# Reading a Greasy Groove: Binder Design Against LolA

A tryptophan on a helix stands out in this site, which is otherwise lined mostly by leucine, valine and other greasy side chains. It belongs to LolA, the outer membrane lipoprotein carrier protein, here from Pseudomonadota. The binder is a 79-residue miniprotein that lays two helices against the site. Every structure and every verdict below is computed from a model, not measured at the bench.

Target, LolA: MKRRSFCAAALGVAAAGVRAADGTVLGQVRQRLADAPVLKGTFEQRKSVKGFRNPLVSRGDFLVARDRGVVWATREPFASALIVTRDRLLSRQADGTVNTQVDASHEPGIRAVNEMLFALMSANLAVLSARFEVDGSLVGKEGWRLVLKPRDAALAQWVTRIELDGDRFVRKVRFAEAAGDSSEILLAGHTTAQALTPDDAARFD

Starting binder: MQIFIAILAIVIEALEKLIKVLEEIKKAKKKGGKKSEEEERAEKKFRKLLDKLIDMLASLAEAAIKEEEEERKKRRRRQ

Folding the sequences together gives this model.
């Protein structure tokens, strides 16, 4: 008698706790997203500048590694790369030479920026609802859409609205800047890994 | 990692602007002599932009810290 009652209670609690806690749209979007310490892909960015007819278009690839940093490498229209690590912010030219480098140990503001970026790479998607008004929907079995509007002045001085579409990965980012410009970024070719390859690790040097 | 992807394009644009201003400072110093008005103007622009970026990231990071603390409280109650 005691074993039967105890087992039934344990099973009921486990099942109810998991699904009830994640019923929100953000919780459902989180369940659809891939999670890995290394993420690579391609980007195409179109920036619409207020007062200009034609958008500025750039293309390249990105690499994000939770414990190492970010590489944002533009190939078109001109080759360049922006690299962020715990220790540095640097810009590299097409020939591989470093054009600009900031050592975080000598610039406290850059150190703070880099530390906060690393914290955010591990952050839960639920953080968005604390700082944004979130409107979202699920699209079919794998897709989703989110619209974010800032709740506070610190965010609002950069963007008035962020729109996101995706599936296992974020596929499109659209944002309206406070100054009036807008951008649309298409992300594609996603791959994930548990660790950096030697070739990818070298991209942070 | 997914929240970082959601804001990554905005952060990258901000960092590219910071790099451009650092290049302006470097050029102003190469003209030689005492610190010029051009150099001072570029340094002020760098600080303004950096402070705005710090404010945005701090707002997001504070939310992430609060979420992690709430997760720890839930774990302690389960013990």
């Amino acid at each position: 008698m005691k074993r039967r009652s105890f087992c039934a209670a344990a099973l009921g609690v486990a099942a109810a706790g998991v699904r009830a806690a994640d019923g929100t749209v953000l919780g459902q979007v989180r369940q659809r997203l891939a999670d890995a310490p290394v993420l690579k892909g391609t980007f195409e960015q179109r920036k619409s500048v207020k007062g200009f007819r034609n958008p500025l278009v750039s293309r390249g690839d990105f690499l994000v590694a939770r414990d190492r940093g970010v590489v944002w490498a533009t190939r078109e229209p001109f080759a360049s790369a922006l690299i962020v690590t715990r220790d540095r912010l640097l810009s590299r030219q097409a020939d591989g030479t470093v054009n600009t480098q900031v050592d975080a140990s000598h610039e406290p503001g850059i150190r703070a920026v880099n530390e906060m970026l690393f914290a955010l790479m591990s952050a839960n998607l639920a953080v968005l609802s604390a700082r944004f008004e979130v409107d979202g929907s699920l699209v079919g079995k794998e897709g989703w859409r989110l619209v974010l509007k800032p709740r506070d002045a610190a965010l609002a001085q950069w963007v008035t609205r962020i729109e996101l579409d995706g599936d296992r990965f974020v596929r499109k980012v659209r944002f309206a800047e406070a100054a009036g410009d807008s951008s649309e970024i298409l992300l594609a070719g996603h791959t994930t890994a548990q660790a950096l390859t030697p070739d990818d690790a070298a991209r942070f040097d | 990692m997914q929240i970082f992807i959601a804001i990554l394009a905005i952060v990258i644009e901000a960092l590219e602007k910071l790099i451009k201003v650092l290049e302006e400072i470097k050029k102003a110093k190469k003209k030689g002599g005492k610190k010029s008005e051009e150099e001072e103007r570029a340094e002020k622009k760098f600080r303004k932009l950096l402070d705005k970026l710090i404010d945005m990231l701090a707002s997001l990071a504070e939310a992430a810290i609060k979420e992690e603390e709430e997760e720890r409280k839930k774990r302690r109650r389960r013990q």

The tryptophan is the target's Trp158. In the starting model, the binder's first helix sends Phe4, Leu8, Ile10 and Leu15 into the greasy surface, while its second helix brings Leu53, Met56 and Leu60. Polar contacts sit around them, including Glu13 with the target's Lys47 and Ser59 with its Arg131. Each design below changes the running best, which at first is the starting binder.

## 1. Ala6Phe + Ile54Tyr

Problem: On helix 1, Ala6 touches the target's Leu164. On helix 2, Ile54 touches Gly109 and Met116. What happens when both become aromatic?

Solution: Predicted binding is essentially unchanged, so the running best stays as it was. Phe6 reaches Leu128, Phe132, Leu148, Ile162, Leu164 and Val173, while Tyr54 meets Ala112 and Met116. Met1, Ile3 and Phe4 shift their contacts too, and those small losses may offset the gains.

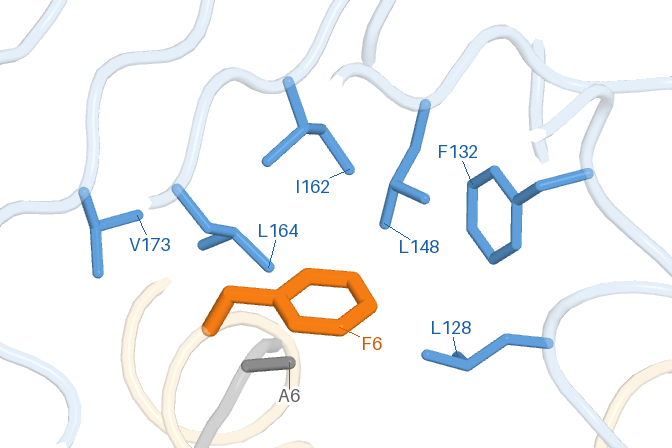
Ala6Phe with the target's Leu128, Phe132, Leu148, Ile162, Leu164 and Val173; the old side chain is gray, the new one orange and the target's residues blue. Throughout, dashed lines are the polar contacts of just the one model drawn; the description keeps to bonds found in a majority of the models.

## 2. Leu15Ala + Ser59Gln

Problem: Leu15 on helix 1 lies against the target's Leu82 and Leu89. Ser59 on helix 2 hydrogen-bonds to Arg131 and Asp152, and its backbone also bonds to Arg131. Can the binder afford a smaller residue at 15 and a longer one at 59?

Solution: Predicted binding is far weaker, and neither mutation is kept. Ala15 still touches both leucines, and Gln59 keeps only the backbone bond to Arg131. A likely factor is that alanine offers less greasy surface than leucine, but the pair cannot be separated.

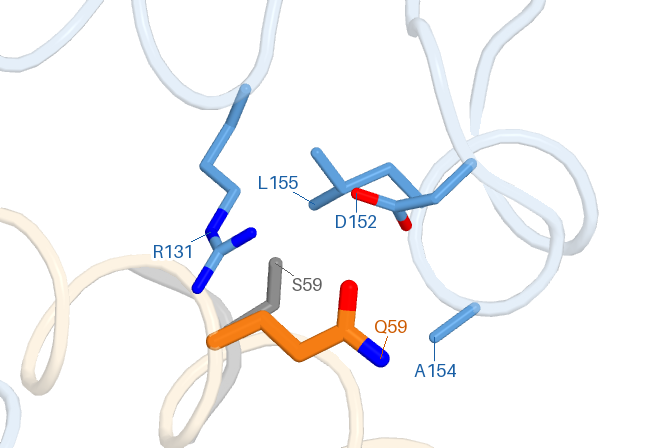
Ser59Gln with the target's Arg131, Asp152, Ala154 and Leu155.

## 3. Leu8Met + Glu16Ile + Ala63Ser

Problem: Leu8 rests on the target's Trp72. Glu16 only grazes Trp72 and Leu82, and Ala63 touches Arg131. Does this trio improve the fit?

Solution: No: predicted binding is weaker, and the running best stands. Met8 actually adds Val64 and Val70 to Trp72, Ile16 still only grazes Leu82, and Ser63 moves to Val127. Elsewhere, Ser59 loses a hydrogen bond to Arg131, which may contribute, though the contacts do not settle the cause.

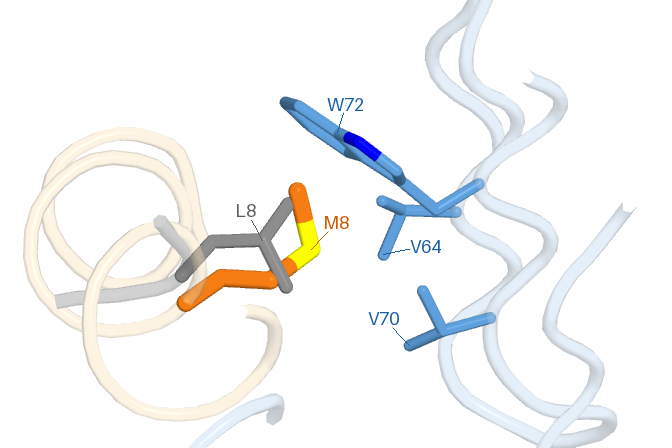
Leu8Met with the target's Val64, Val70 and Trp72.

## 4. Leu8Pro + Leu15Phe

Problem: Leu8 again starts on Trp72, and Leu15 on Leu82 and Leu89. What do a proline at 8 and a larger, aromatic residue at 15 do together?

Solution: Predicted binding is weaker, so both are dropped. Phe15 spreads over Leu82, Val84, Leu89, Val113 and Leu117, but Pro8 has no steady contact with the target. The lost greasy contact at Trp72 probably costs more than Phe15 brings.

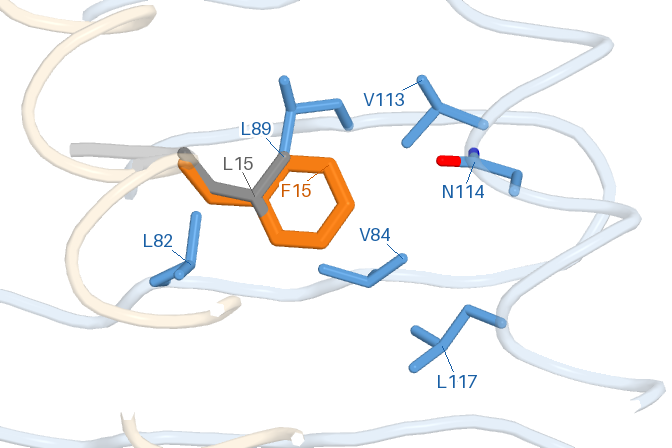
Leu15Phe with the target's Leu82, Val84, Leu89, Val113, Asn114 and Leu117.

## 5. Ile3Pro + Lys66Arg + Glu71Met

Problem: Ile3, near the start of helix 1, touches the target's Ala123, Val127 and Leu128. Lys66 sits near Arg131, a like charge, and Glu71 has no steady contact. Which way does this set tip the balance?

Solution: Neither way; predicted binding holds level, and the running best is kept. Pro3 settles on Asn124 and Leu125, Arg66 still faces a like charge, and Met71 touches nothing steadily. The last two mutations leave their surroundings much as they were, which fits a flat result.

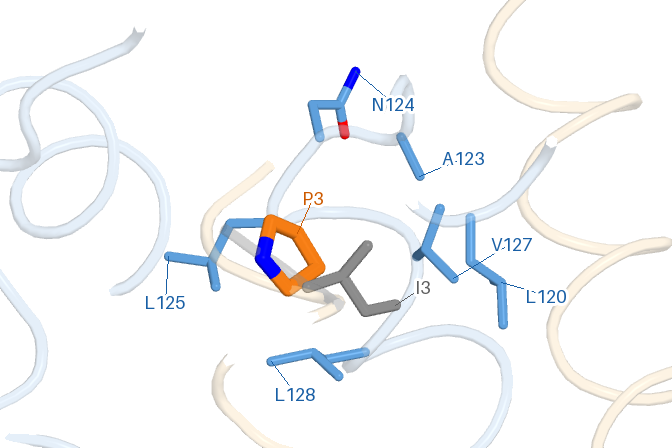
Ile3Pro with the target's Leu120, Ala123, Asn124, Leu125, Val127 and Leu128.

## 6. Leu15Tyr + Phe46Tyr

Problem: Leu15 covers Leu82 and Leu89, while Phe46 merely grazes the target's Glu107. What does a tyrosine at each position do?

Solution: Predicted binding is about the same, and the running best does not change. Tyr15 touches Leu82, Val84, Leu89, Val113 and Leu117 and hydrogen-bonds to Asn114. Tyr46 stays marginal, near Glu107 and Ile110. Why the wider contact at 15 earns nothing is not clear from the model.

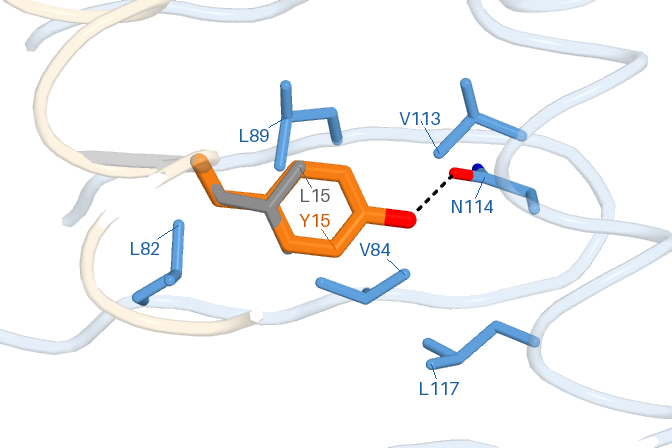
Leu15Tyr with the target's Leu82, Val84, Leu89, Val113, Asn114 and Leu117.

## 7. Phe46Tyr + Met56Phe

Problem: Phe46Tyr returns, now beside a mutation at Met56, which touches the target's Leu155 and Trp158. How does an aromatic ring at 56 fare?

Solution: Predicted binding is stronger, and both mutations are carried forward. Phe56 keeps the same two partners, and Tyr46 again only brushes Glu107 and Ile110. An aromatic ring plausibly suits Trp158 better than methionine does, but the two mutations are not tested apart.

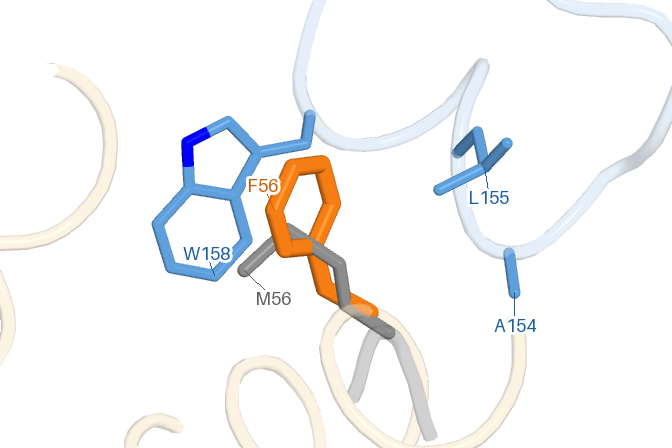
Met56Phe with the target's Ala154, Leu155 and Trp158.

## 8. Leu8Ala + Ala9Leu + Ile10Lys

Problem: In the new running best, Leu8 touches Val70 and Trp72, Ala9 touches Val173 and Ile185, and Ile10 touches Ile162, Val173 and Phe175. What follows from reworking all three?

Solution: Predicted binding is weaker, and none is kept. Ala8 scarcely meets Leu117. Leu9 gains Trp72 and Phe175, and Lys10 forms a salt bridge with Glu177 but sits near the like-charged Lys47. Putting a charge where isoleucine met greasy residues is a probable part of the cost.

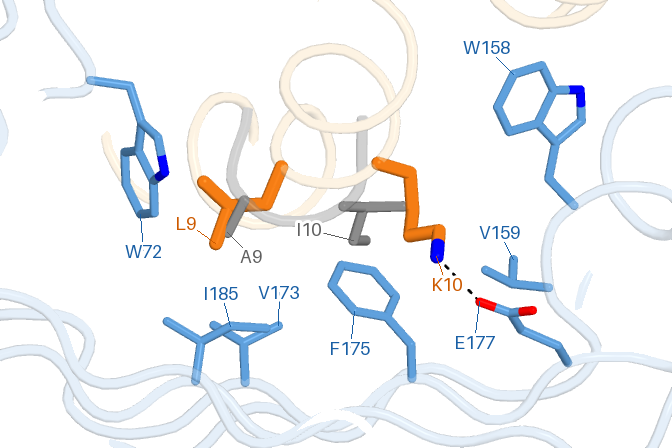
Ile10Lys + Ala9Leu with the target's Trp72, Trp158, Val159, Val173, Phe175, Glu177 and Ile185.

## 9. Ile5Glu + Glu23Asp + Ile65Ala

Problem: Ile5 touches the target's Leu39, Glu23 hydrogen-bonds to Thr100, and Ile65 has no steady contact. Can Ile5 give way to an acid?

Solution: Predicted binding is unchanged, so the running best stays. Glu5 keeps Leu39, adds Val170 and hydrogen-bonds to that residue's backbone; Asp23 bonds to Asn99 and Thr100. Met1 loses its backbone pairing with Met121, a loss that may cancel these gains.

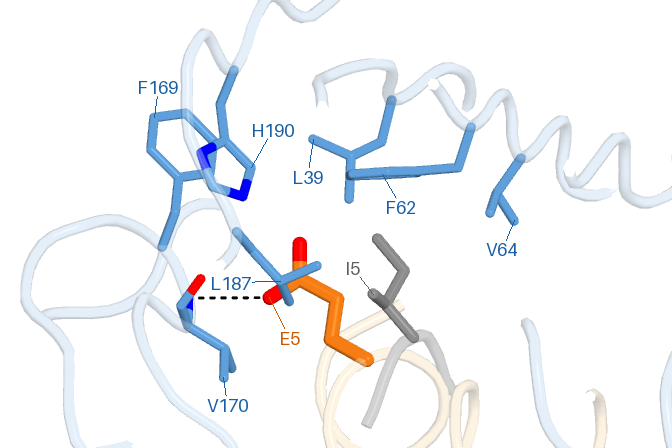
Ile5Glu with the target's Leu39, Phe62, Val64, Phe169, Val170, Leu187 and His190.

## 10. Ile3Leu + Ile12Met + Ala61Val

Problem: Ile3 touches Ala123, Asn124, Leu125 and Leu128; Ile12 touches Trp72 and Leu82; Ala61 touches Met116. Does exchanging one greasy residue for another matter at these three places?

Solution: Not noticeably: predicted binding is on a par with the running best, which is retained. Leu3 sits on Val127 and Leu128, Met12 adds Val70, and Val61 adds Leu120. Since greasy character is preserved throughout, a flat result is unsurprising.

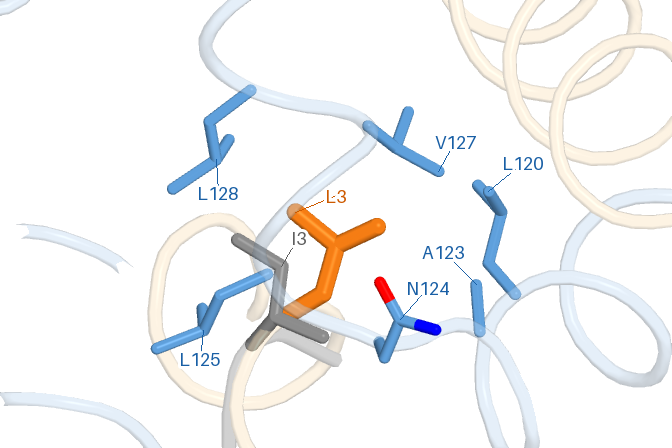
Ile3Leu with the target's Leu120, Ala123, Asn124, Leu125, Val127 and Leu128.

## 11. Ile3Pro + Leu60Ile

Problem: Proline is tried at 3 again, this time with a change at Leu60, which touches the target's Leu120, Arg131, Phe132 and Leu155. Is isoleucine an equal stand-in there?

Solution: Predicted binding is weaker, and the running best remains. Pro3 retains only Leu125, and Ile60 loses Arg131 while keeping its greasy partners. Reduced contact at both positions may explain the drop. Ile3Pro was neutral in other company, which casts some suspicion on Leu60Ile without proving it.

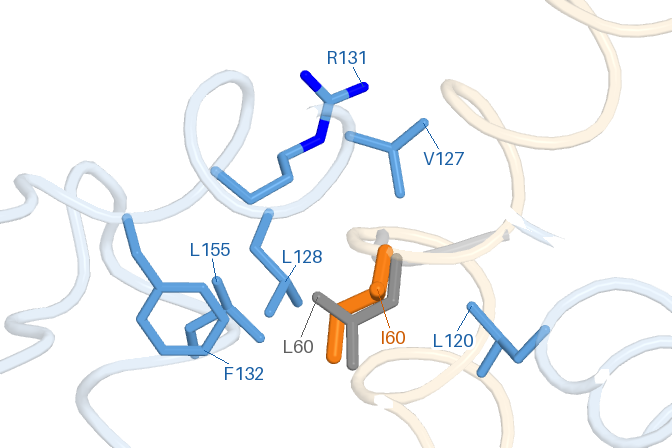
Leu60Ile with the target's Leu120, Val127, Leu128, Arg131, Phe132 and Leu155.

## 12. Phe4His + Ile5Glu

Problem: Phe4 is deeply engaged, touching Val64, Val70, Leu117, Leu120 and Met121. Ile5 touches Leu39. What if both become more polar?

Solution: Predicted binding is weaker, and both are discarded. His4 keeps only Met121, while Glu5 again touches Leu39 and Val170 and bonds to the backbone of Val170. Histidine is more polar than phenylalanine and probably suits these greasy neighbors less well.

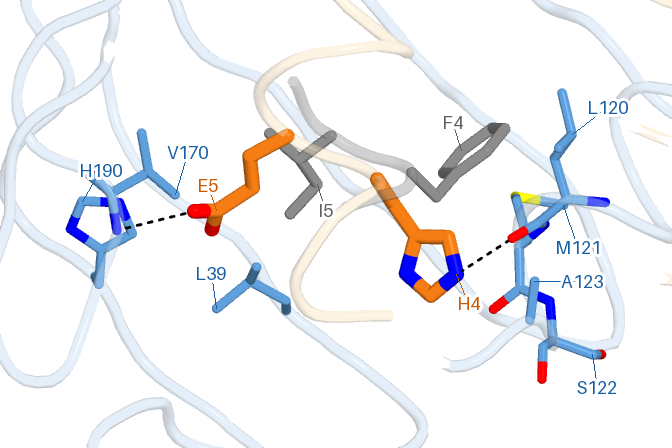
Phe4His + Ile5Glu with the target's Leu39, Leu120, Met121, Ser122, Ala123, Val170 and His190.

## 13. Lys52Tyr + Leu53Trp

Problem: Lys52 lies on Trp158, and Leu53 touches Val113 and Trp158. Does more aromatic bulk help beside the target's tryptophan?

Solution: Predicted binding is far weaker, and the running best is untouched. Tyr52 still meets Trp158, but Trp53 finds no steady contact, and Val11 and Ala14 lose Trp158 as well. Tryptophan is much larger than leucine and may simply not fit here. A new salt bridge from Asp55 to Arg131 does not rescue the design.

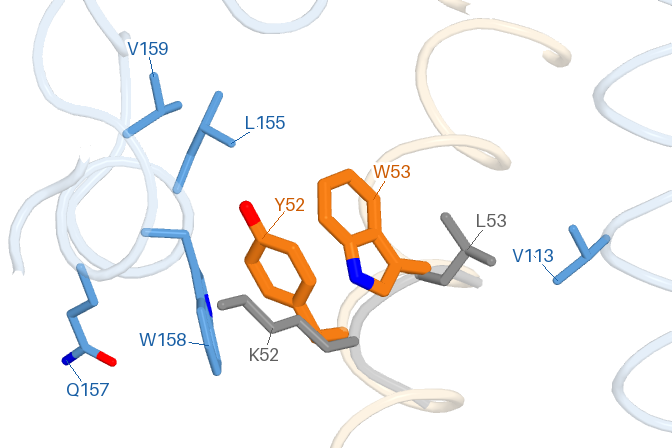
Lys52Tyr + Leu53Trp with the target's Val113, Leu155, Gln157, Trp158 and Val159.

## 14. Glu13Asp + Ser59Pro + Glu67Arg

Problem: Glu13 makes a salt bridge with Lys47 but sits near Glu177, a like charge. Ser59 bonds to Arg131 and Asp152 and touches Leu155. Glu67 barely reaches Asn124 and Ala126. What does changing all three do?

Solution: Predicted binding is stronger, and all three join Tyr46 and Phe56 in the running best. Asp13 keeps the salt bridge and adds a hydrogen bond to Gln45. Pro59 touches Arg131 and keeps the backbone bond to it. Arg67 hydrogen-bonds to Asn124 and touches Ala126, despite lying near Arg30. The new polar contacts at 13 and 67 may help, but no single mutation can claim the gain.

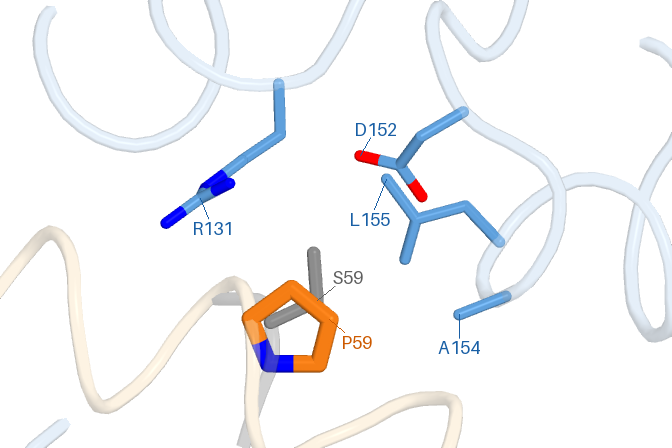
Ser59Pro with the target's Arg131, Asp152, Ala154 and Leu155.

## 15. Phe4His + Leu15Tyr + Asp55Arg

Problem: Phe4 still touches Val64, Val70, Leu117, Leu120 and Met121. Leu15 now touches Leu82 and Leu117, and Asp55 grazes Ala154 and Gln157. Can histidine work at 4 in this setting?

Solution: Predicted binding is weaker, and the running best holds. His4 hydrogen-bonds to the backbone of Leu120 and Ala123 but touches only Leu120 among its old greasy partners. Tyr15 reaches Leu82, Val84, Leu89, Val113 and Asn114, and Arg55 has no steady contact. The loss of greasy contact at 4 is a likely contributor.

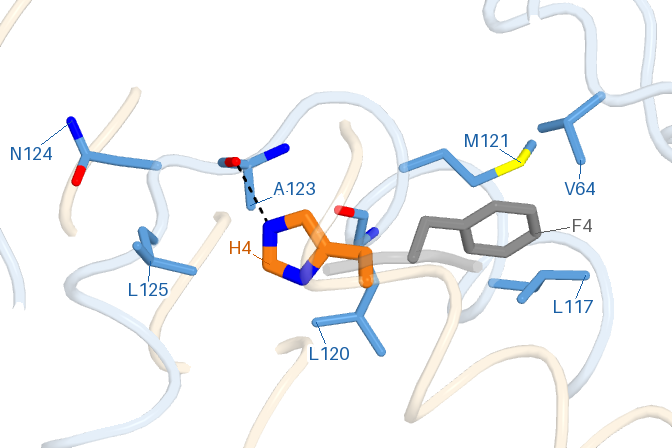
Phe4His with the target's Val64, Leu117, Leu120, Met121, Ala123, Asn124 and Leu125.

## The best design

The overall best is the binder from design 14, which carries Glu13Asp, Phe46Tyr, Met56Phe, Ser59Pro and Glu67Arg. Its predicted binding is stronger than the starting binder's.

Final binder: MQIFIAILAIVIDALEKLIKVLEEIKKAKKKGGKKSEEEERAEKKYRKLLDKLIDFLAPLAEAAIKREEEERKKRRRRQ

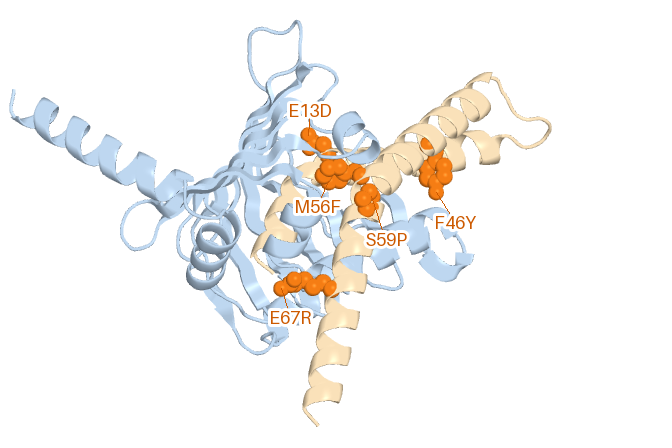
The whole final complex, with the target in pale blue, the binder in pale orange, and the side chains that differ from the start as orange spheres.

## What this target wants from a binder

The predictions favor a greasy core on helix 1. Phe4 is the clearest case: histidine came with weaker predicted binding both times, though never alone. Leu8 is best left as it is, since methionine, proline and alanine all appeared in weaker designs, again with partners. Ile10 probably wants to stay greasy as well. Position 15 seems to need bulk: alanine accompanied a large loss, while tyrosine was neutral once and phenylalanine gained nothing.

The edge of helix 1 is more forgiving. Position 3 accepts leucine, and proline gave mixed results; position 5 tolerates glutamate in one setting.

On helix 2, phenylalanine at 56 is favored against Trp158, while tryptophan at 53 looks too big. Leucine at 60 appears preferable to isoleucine. Around this core, an acid at 13 can pair with Lys47, and arginine at 67 can reach Asn124. Proline at 59 is compatible with the best design, whereas glutamine there came with a large loss that alanine at 15 may share.

Above all, the predictions advise against trading well-placed greasy contacts for polar ones, and against assuming that more contacts mean stronger binding.